# Shaping a minibinder against actinobacterial integration host factor

We begin with a helical minibinder of 81 residues that has no reliably predicted position on its target. That target is an integration host factor of the actinobacterial type, a DNA-binding protein from the Terrabacteria group. Every structure and outcome here comes from computer prediction, and none has been tested in the laboratory.

Target sequence: MPAPTMTPEQRQAALDKAREVRSKRSELTKKIQMDVKKPVDVLKHVDDPIVGRMKVKTFINAVPGYGKVKAEKLMDELGIQESRRLQGLGSRQMEGLKNALK

Starting design: DAREFIRDFVQEFRDLKRLVERQLEDGDADDLADVVRAQVEAQASQYDPEKMRRLLSELENIDFGDEEEFERALRRVFLEQ

Each trial makes one or more mutations in the binder and is compared with the current lead, the best design up to that point.

## Helices 1 and 2 and the loop between them

Our first trial changes phenylalanine 9 to leucine in helix 1 and aspartate 34 to asparagine in helix 2. Predicted binding is reduced. One mutation removes an aromatic ring and the other a negative charge, but neither design settles on the target, so we have no contacts to explain the drop.

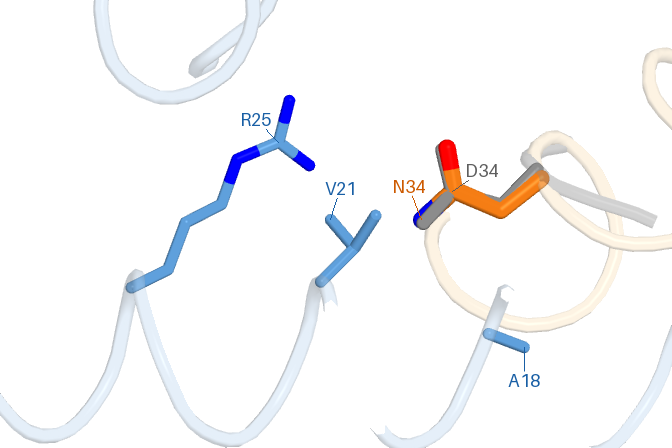
Aspartate 34 to asparagine, with the old side chain in gray, the new one in orange, and target Ala18, Val21 and Arg25 in blue. Dashes in these pictures mark polar contacts in a single prediction; the text counts only contacts that most of the models share.

Next we take glutamine 39 to alanine, in helix 2, and predicted binding is essentially unchanged. Trimming the side chain to a methyl group leaves the binder's placement as uncertain as before.

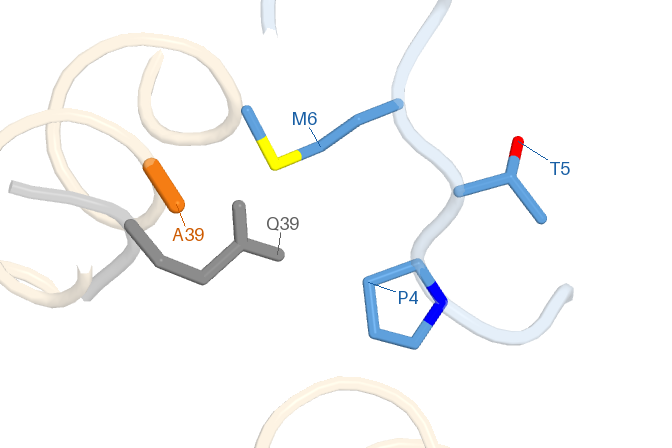
Glutamine 39 to alanine, shown with target Pro4, Thr5 and Met6.

Leucine 19 to isoleucine, in helix 1, scores level with the current lead. The side chain stays hydrophobic and only its branching moves. There is still no dependable pose.

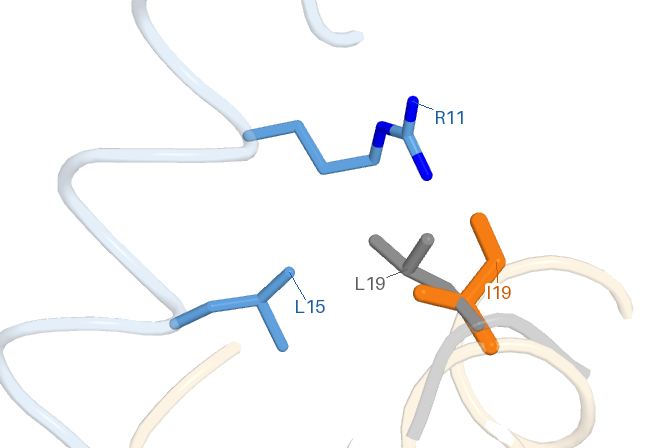
Leucine 19 to isoleucine, shown with target Arg11 and Leu15.

Now we pair phenylalanine 5 to tryptophan, in helix 1, with leucine 24 to glutamate, in the following loop. Predicted affinity is lower. A larger ring and a new charge arrive together, and without a defined interface we cannot say which is responsible.

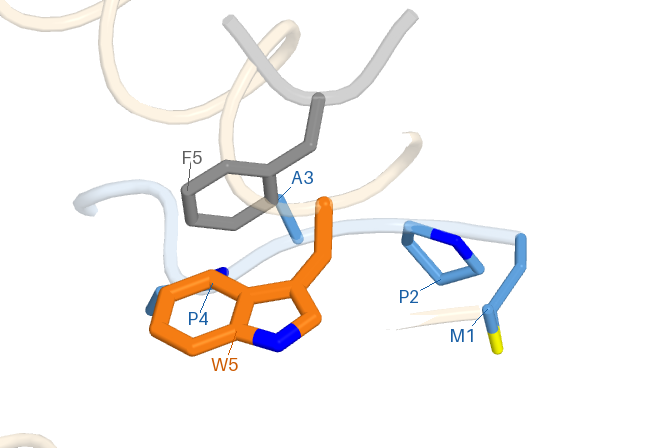
Phenylalanine 5 to tryptophan, shown with target Met1, Pro2, Ala3 and Pro4.

The next trial combines glutamate 25 to threonine, in that loop, with glutamine 43 to phenylalanine, in helix 2. Predicted binding stays about the same. This variant does take up a position: Thr25 hydrogen-bonds through its backbone to target Arg22, and Phe43 rests on target Pro4, Thr5 and Met6. Gaining visible contacts, then, need not make a better design.

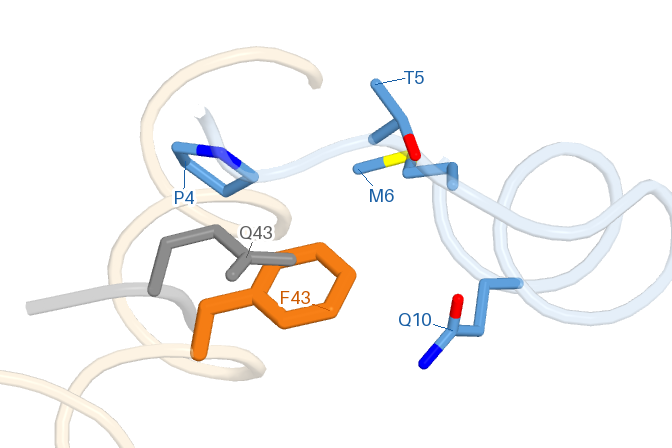
Glutamine 43 to phenylalanine, shown with target Pro4, Thr5, Met6 and Gln10.

Back in helix 1, we try leucine 19 to alanine, and predicted affinity holds roughly steady. With the binder unplaced both before and after, this says little about what the position would need in a formed interface.

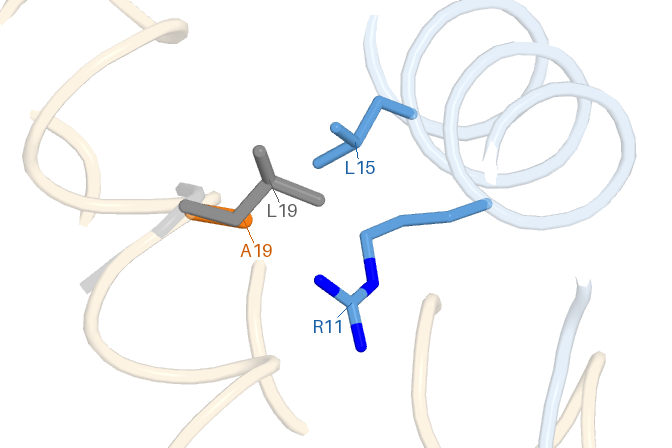
Leucine 19 to alanine, shown with target Arg11 and Leu15.

Then comes arginine 37 to phenylalanine, in helix 2. Predicted binding is far stronger, and this variant becomes the current lead. The binder now has a defined pose, with Phe37 lying against target Arg53. A likely reading is that the old arginine was repelled by this positively charged patch, whereas an aromatic ring can pack along an arginine side chain and interact favorably with its charge. Since it is the only mutation, the credit belongs to it.

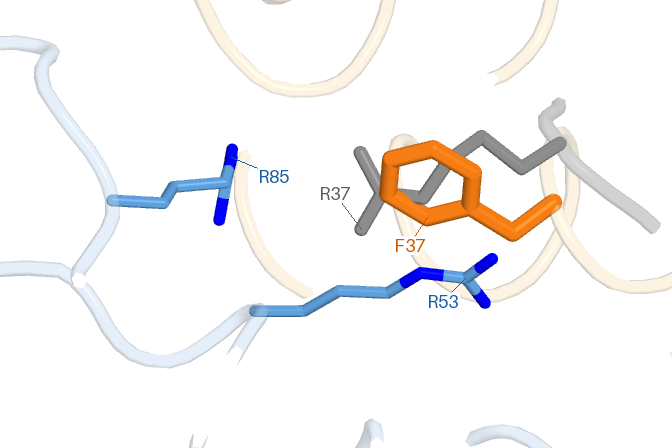
Arginine 37 to phenylalanine, shown with target Arg53 and Arg85.

## The target's N-terminal tail and first helix

With Phe37 in place, we revisit phenylalanine 9 to leucine, this time alone. Predicted binding is about the same, so we keep the phenylalanine. Its ring only grazes target Ala3, while the leucine packs against target Pro4. Meanwhile the binder's Tyr47 loses its hold on that proline, so one contact may simply replace another.

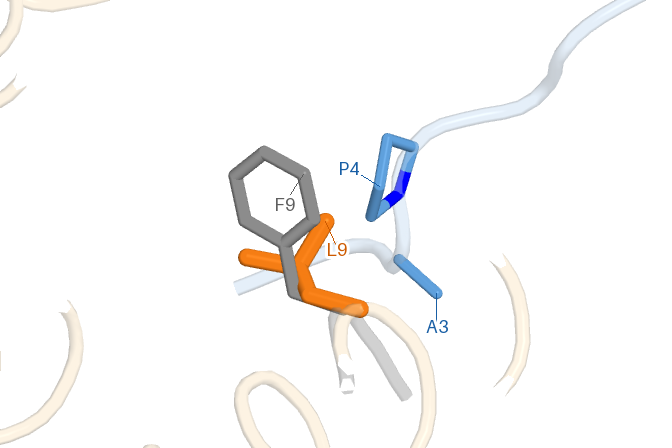
Phenylalanine 9 to leucine, shown with target Ala3 and Pro4.

We now change leucine 19 to glutamine in helix 1 and valine 35 to glutamine in helix 2. Predicted affinity is much lower. In the current lead, Leu19 sits against target Arg11 and Leu15, and Val35 against target Ala14. With the two glutamines, the defined pose disappears. Polar amides probably suit this nonpolar stretch poorly, though we cannot separate their effects.

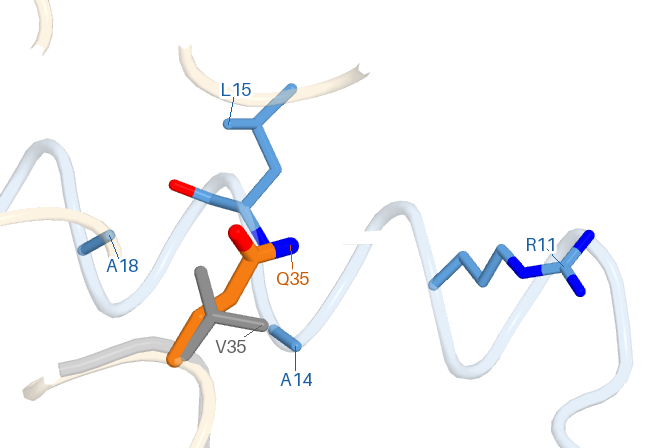
Valine 35 to glutamine, shown with target Arg11, Ala14, Leu15 and Ala18.

At the binder's N-terminus, aspartate 1 to tryptophan scores below the current lead. The aspartate has no lasting contact with the target, and the tryptophan reaches target Met1. That added packing does not account for the decline.

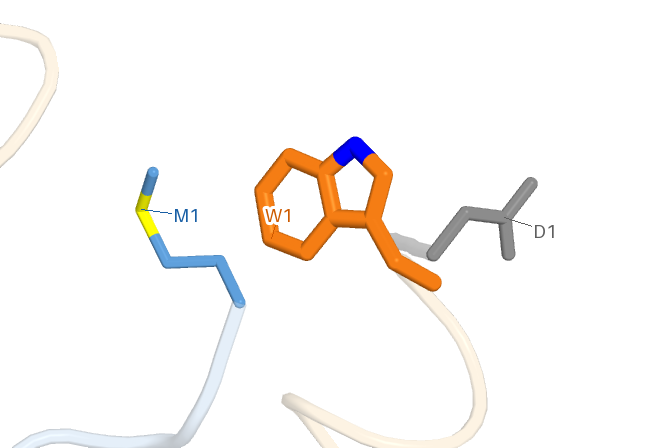
Aspartate 1 to tryptophan, shown with target Met1.

The next trial changes aspartate 8 to tryptophan and glutamate 12 to tryptophan in helix 1, plus phenylalanine 37 to isoleucine and glutamine 39 to isoleucine in helix 2. The set is predicted to destabilize the complex greatly.

Beforehand, Asp8 touches target Ala3, Glu12 forms a salt bridge with target Arg11, and Phe37 lies on target Arg53. Gln39 hydrogen-bonds to the backbone of target Pro4 and leans on target Met6. Afterward, no reliable pose remains. Losing the ring at 37 is a natural suspect, but the missing polar partners or the bulky tryptophans could also be to blame.

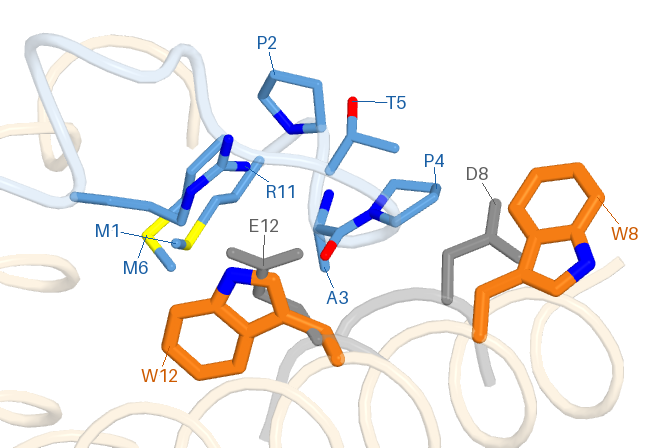
Glutamate 12 to tryptophan and aspartate 8 to tryptophan, shown with the target's tail from Met1 to Met6 and its Arg11.

## Helix 3, the loops and the target's arginines

Here we combine glutamate 4 to glutamine in helix 1, aspartate 34 to asparagine and glutamine 39 to methionine in helix 2, and glutamate 60 to tryptophan in helix 3. Predicted binding is weaker.

Position 4 makes no steady contact either way. Asn34 still packs on target Ala18 and Val21, but the salt bridge to target Arg25 becomes a hydrogen bond. Met39 keeps target Met6 and gives up the hydrogen bond to target Pro4. Trp60 retains a backbone link to target Arg85 and lies over target Gln87 and Gly88, but loses the glutamate's salt bridge to Arg53 and hydrogen bond to Gln87. The extra bulk may not repay these combined polar losses.

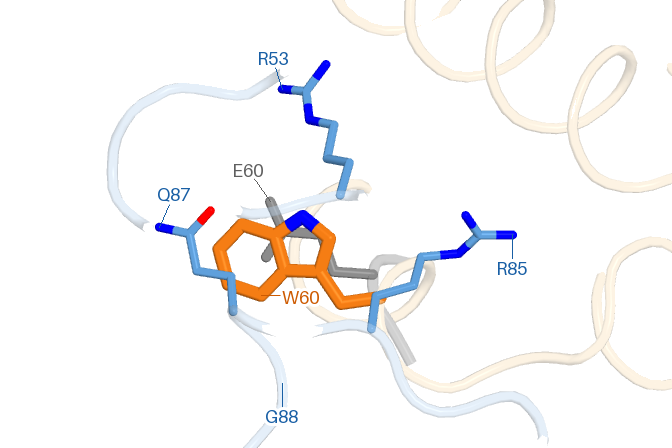
Glutamate 60 to tryptophan, shown with target Arg53, Arg85, Gln87 and Gly88.

Next are leucine 24 to phenylalanine, in the loop after helix 1, and asparagine 61 to alanine, in helix 3. Predicted binding is improved, and both go into the current lead.

Where the leucine touches target Leu15 and Arg19, Phe24 spreads across target Ala18, Arg19 and Arg22. Asn61 packs on target Arg84, while the alanine only brushes target Ser83. Nearby, the binder's Gln23 trades packing on target Leu15 for a hydrogen bond to target Arg19, and its Asp31 meets target Arg22, although its Asp15 loses a salt bridge to target Arg11. Another ring among arginines is an appealing explanation, but neither mutation is tested alone.

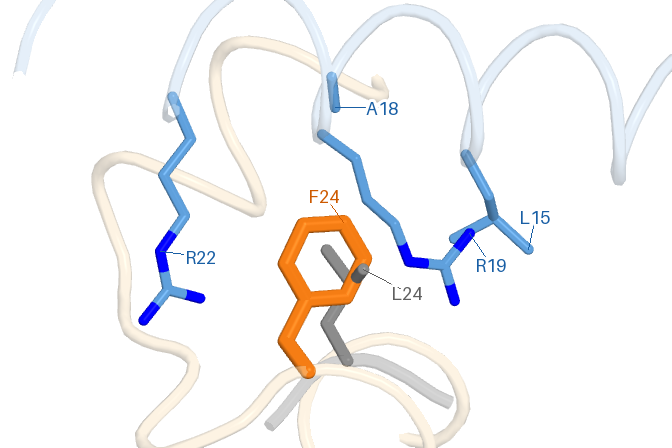
Leucine 24 to phenylalanine, shown with target Leu15, Ala18, Arg19 and Arg22.

We follow with glutamate 41 to aspartate in helix 2 and glutamate 60 to serine in helix 3. Predicted affinity is higher, and we carry both forward. The shorter Asp41 keeps the salt bridge to target Arg53. Ser60 gives up its bridge to that arginine but preserves hydrogen bonds to the backbone of target Arg85 and to target Gln87. The binder's Asp30 also gains a salt bridge with target Arg85, so the shorter side chains may let this region settle more comfortably.

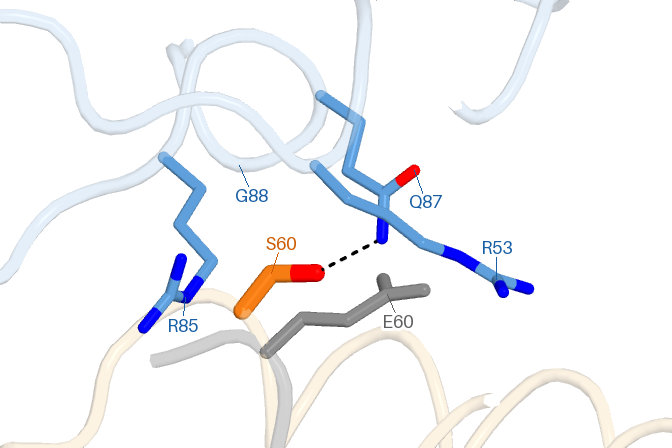
Glutamate 60 to serine, shown with target Arg53, Arg85, Gln87 and Gly88.

In the loop after helix 3, phenylalanine 64 to tyrosine leaves predicted binding essentially unchanged. Both rings lie against target Arg85, and the hydroxyl finds no new partner on the target. The current lead keeps its phenylalanine.

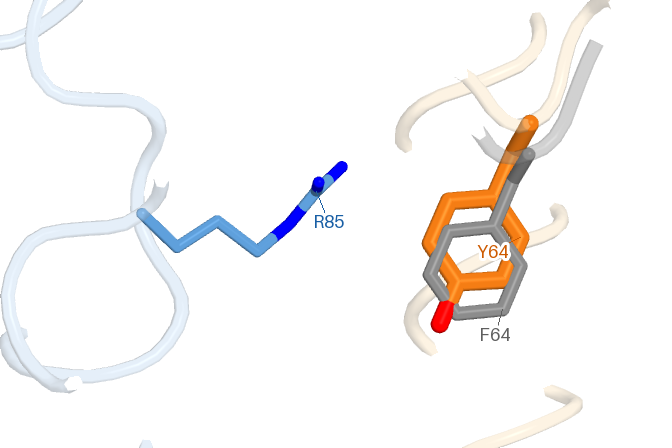
Phenylalanine 64 to tyrosine, shown with target Arg85.

## Along the target's first helix

Now we make glutamine 23 to tyrosine in helix 1, glutamate 25 to leucine in the loop, and alanine 33 to valine and glutamine 43 to lysine in helix 2. This variant scores far below the current lead.

Tyr23 exchanges the hydrogen bond to target Arg19 for packing on target Leu15 and Arg19 and a hydrogen bond to target Asp16. Leu25 loses the backbone bond to target Arg22, though the binder's Asp26 gains a salt bridge there. Val33 and Lys43 turn glancing contacts into firmer ones, on target Arg85 and the target's tail respectively. However, the binder's Leu19, Val35 and Phe37 lose their packing on target Leu15, Ala18 and Arg85, in that order. The local gains seem to come at the expense of the central fit.

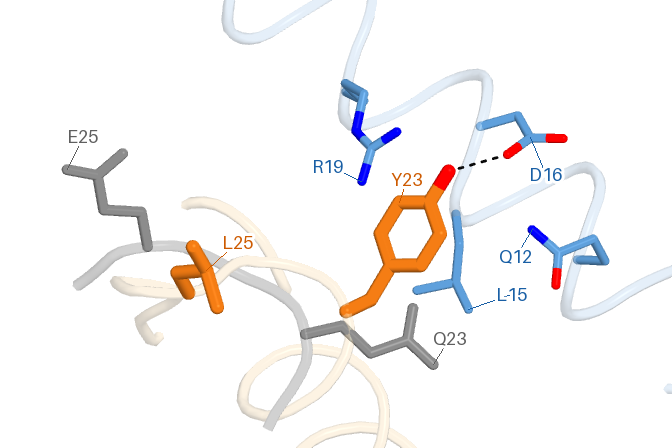
Glutamine 23 to tyrosine and glutamate 25 to leucine, shown with target Gln12, Leu15, Asp16 and Arg19.

Within helix 2, we pair alanine 38 to valine with glutamine 39 to methionine, and predicted binding is reduced. Val38 adds target Ala18 to the alanine's contacts with target Ala14 and Lys17. Position 39 rests on target Met6 either way. Helix 1 gains contacts with the target's tail and Arg11, but the binder's Phe24, Glu25 and Asp30 each lose one. Perhaps the valine nudges the helices apart, though the methionine could contribute too.

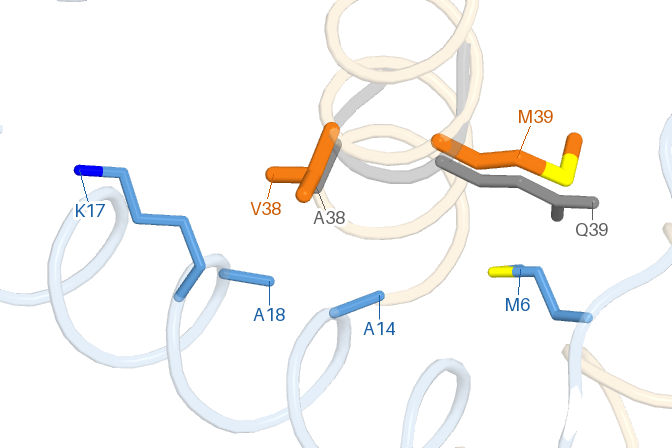
Alanine 38 to valine and glutamine 39 to methionine, shown with target Met6, Ala14, Lys17 and Ala18.

Leucine 19 to asparagine, in helix 1, together with isoleucine 62 to tyrosine, in the loop after helix 3, is predicted to destabilize the complex. Asn19 keeps the leucine's contact with target Leu15 but not with target Arg11. Position 62 only skims target Ser83 in both designs. Despite gains along the target's tail, the binder's Phe64 comes off target Arg85. As with glutamine earlier, a polar residue at 19 accompanies a decline, but again it is not isolated.

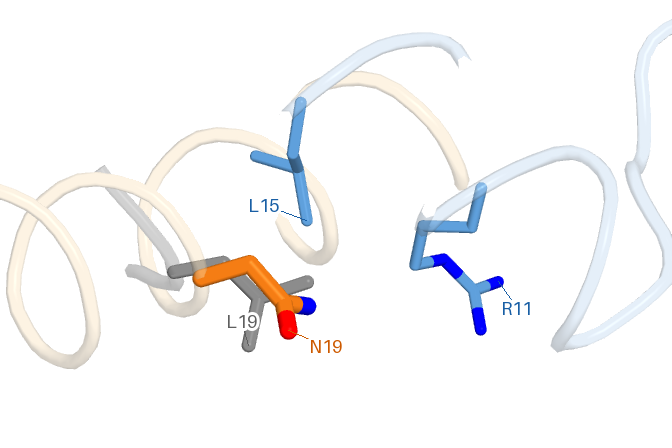
Leucine 19 to asparagine, shown with target Arg11 and Leu15.

Then we combine aspartate 1 to serine at the N-terminus, aspartate 34 to asparagine and alanine 42 to isoleucine in helix 2, and aspartate 48 to proline in the following loop. Predicted binding is stronger, and we keep all four.

Positions 1 and 48 have no steady target contact before or after. Asn34 again swaps the salt bridge to target Arg25 for a hydrogen bond; having appeared in two lower-scoring variants, it has no clear effect of its own. Ile42 reaches target Gln10, Ala13 and Ala14, where the alanine makes no lasting contact. The binder's Leu16, Gln43 and Tyr47 gain contacts with the target's tail, while its Phe24 leaves target Arg22 and its Asp30 leaves target Lys55. Filling the space at 42 is a plausible source of the gain, though an unproven one.

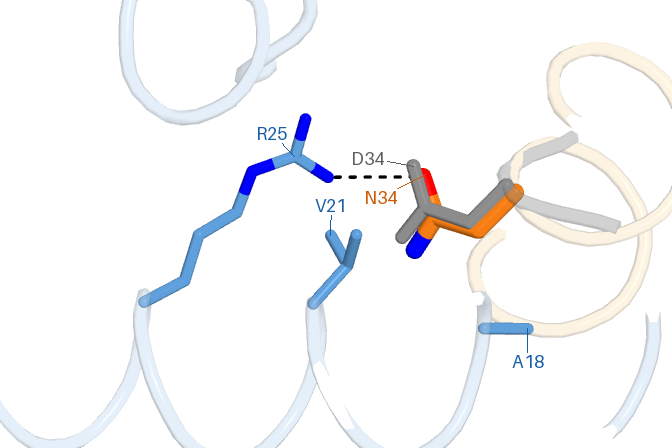
Aspartate 34 to asparagine, shown with target Ala18, Val21 and Arg25.

## The whole interface

That variant is the best design of the run. It scores far above the start, and its interface is predicted with confidence.

Final design: SAREFIRDFVQEFRDLKRLVERQFEDGDADDLANVVFAQVDIQASQYPPEKMRRLLSELSAIDFGDEEEFERALRRVFLEQ

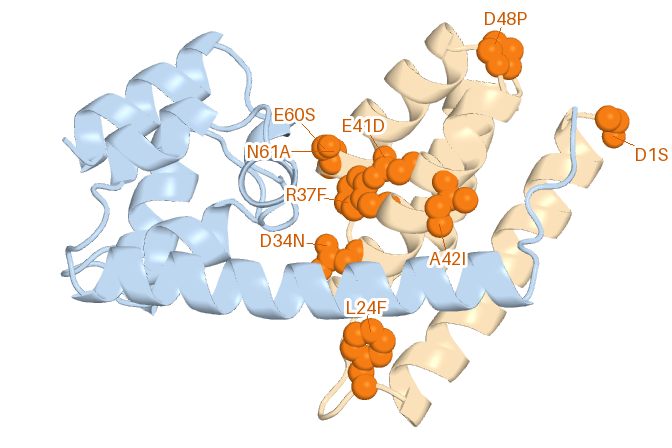
The final complex, with the target in pale blue, the binder in pale orange, and side chains that differ from the start as orange spheres.

So what does this target want? Most clearly, the predictions favor an aromatic ring at binder position 37, against target Arg53 and Arg85. The binder's Phe24 and Phe64 also lie on arginines, and tyrosine serves about equally well at 64.

Along the target's first helix, the favored design offers nonpolar side chains: Leu16, Leu19, Val35, a small Ala38 and a larger Ile42. Around them, the binder's Glu12, Asp30, Asp31 and Asp41 pair with target Arg11, Arg85, Arg22 and Arg53, respectively. Its Gln23, Asn34 and Ser60 supply hydrogen bonds to target Arg19, Arg25 and Gln87. The target's tail is held by packing from the binder's Phe5, Phe9 and Tyr47, and by hydrogen bonds to its backbone from the binder's Gln39, Gln43 and Tyr47.

The predictions argue against arginine at 37 and tryptophan at 1. More tentatively, because the evidence comes from combined mutations, they disfavor polar residues at 19 and 35, extra bulk at 38 and 60, and hydrophobic replacements for Glu12 and Gln39. Above all, they favor side chains that add contact while leaving the central packing intact.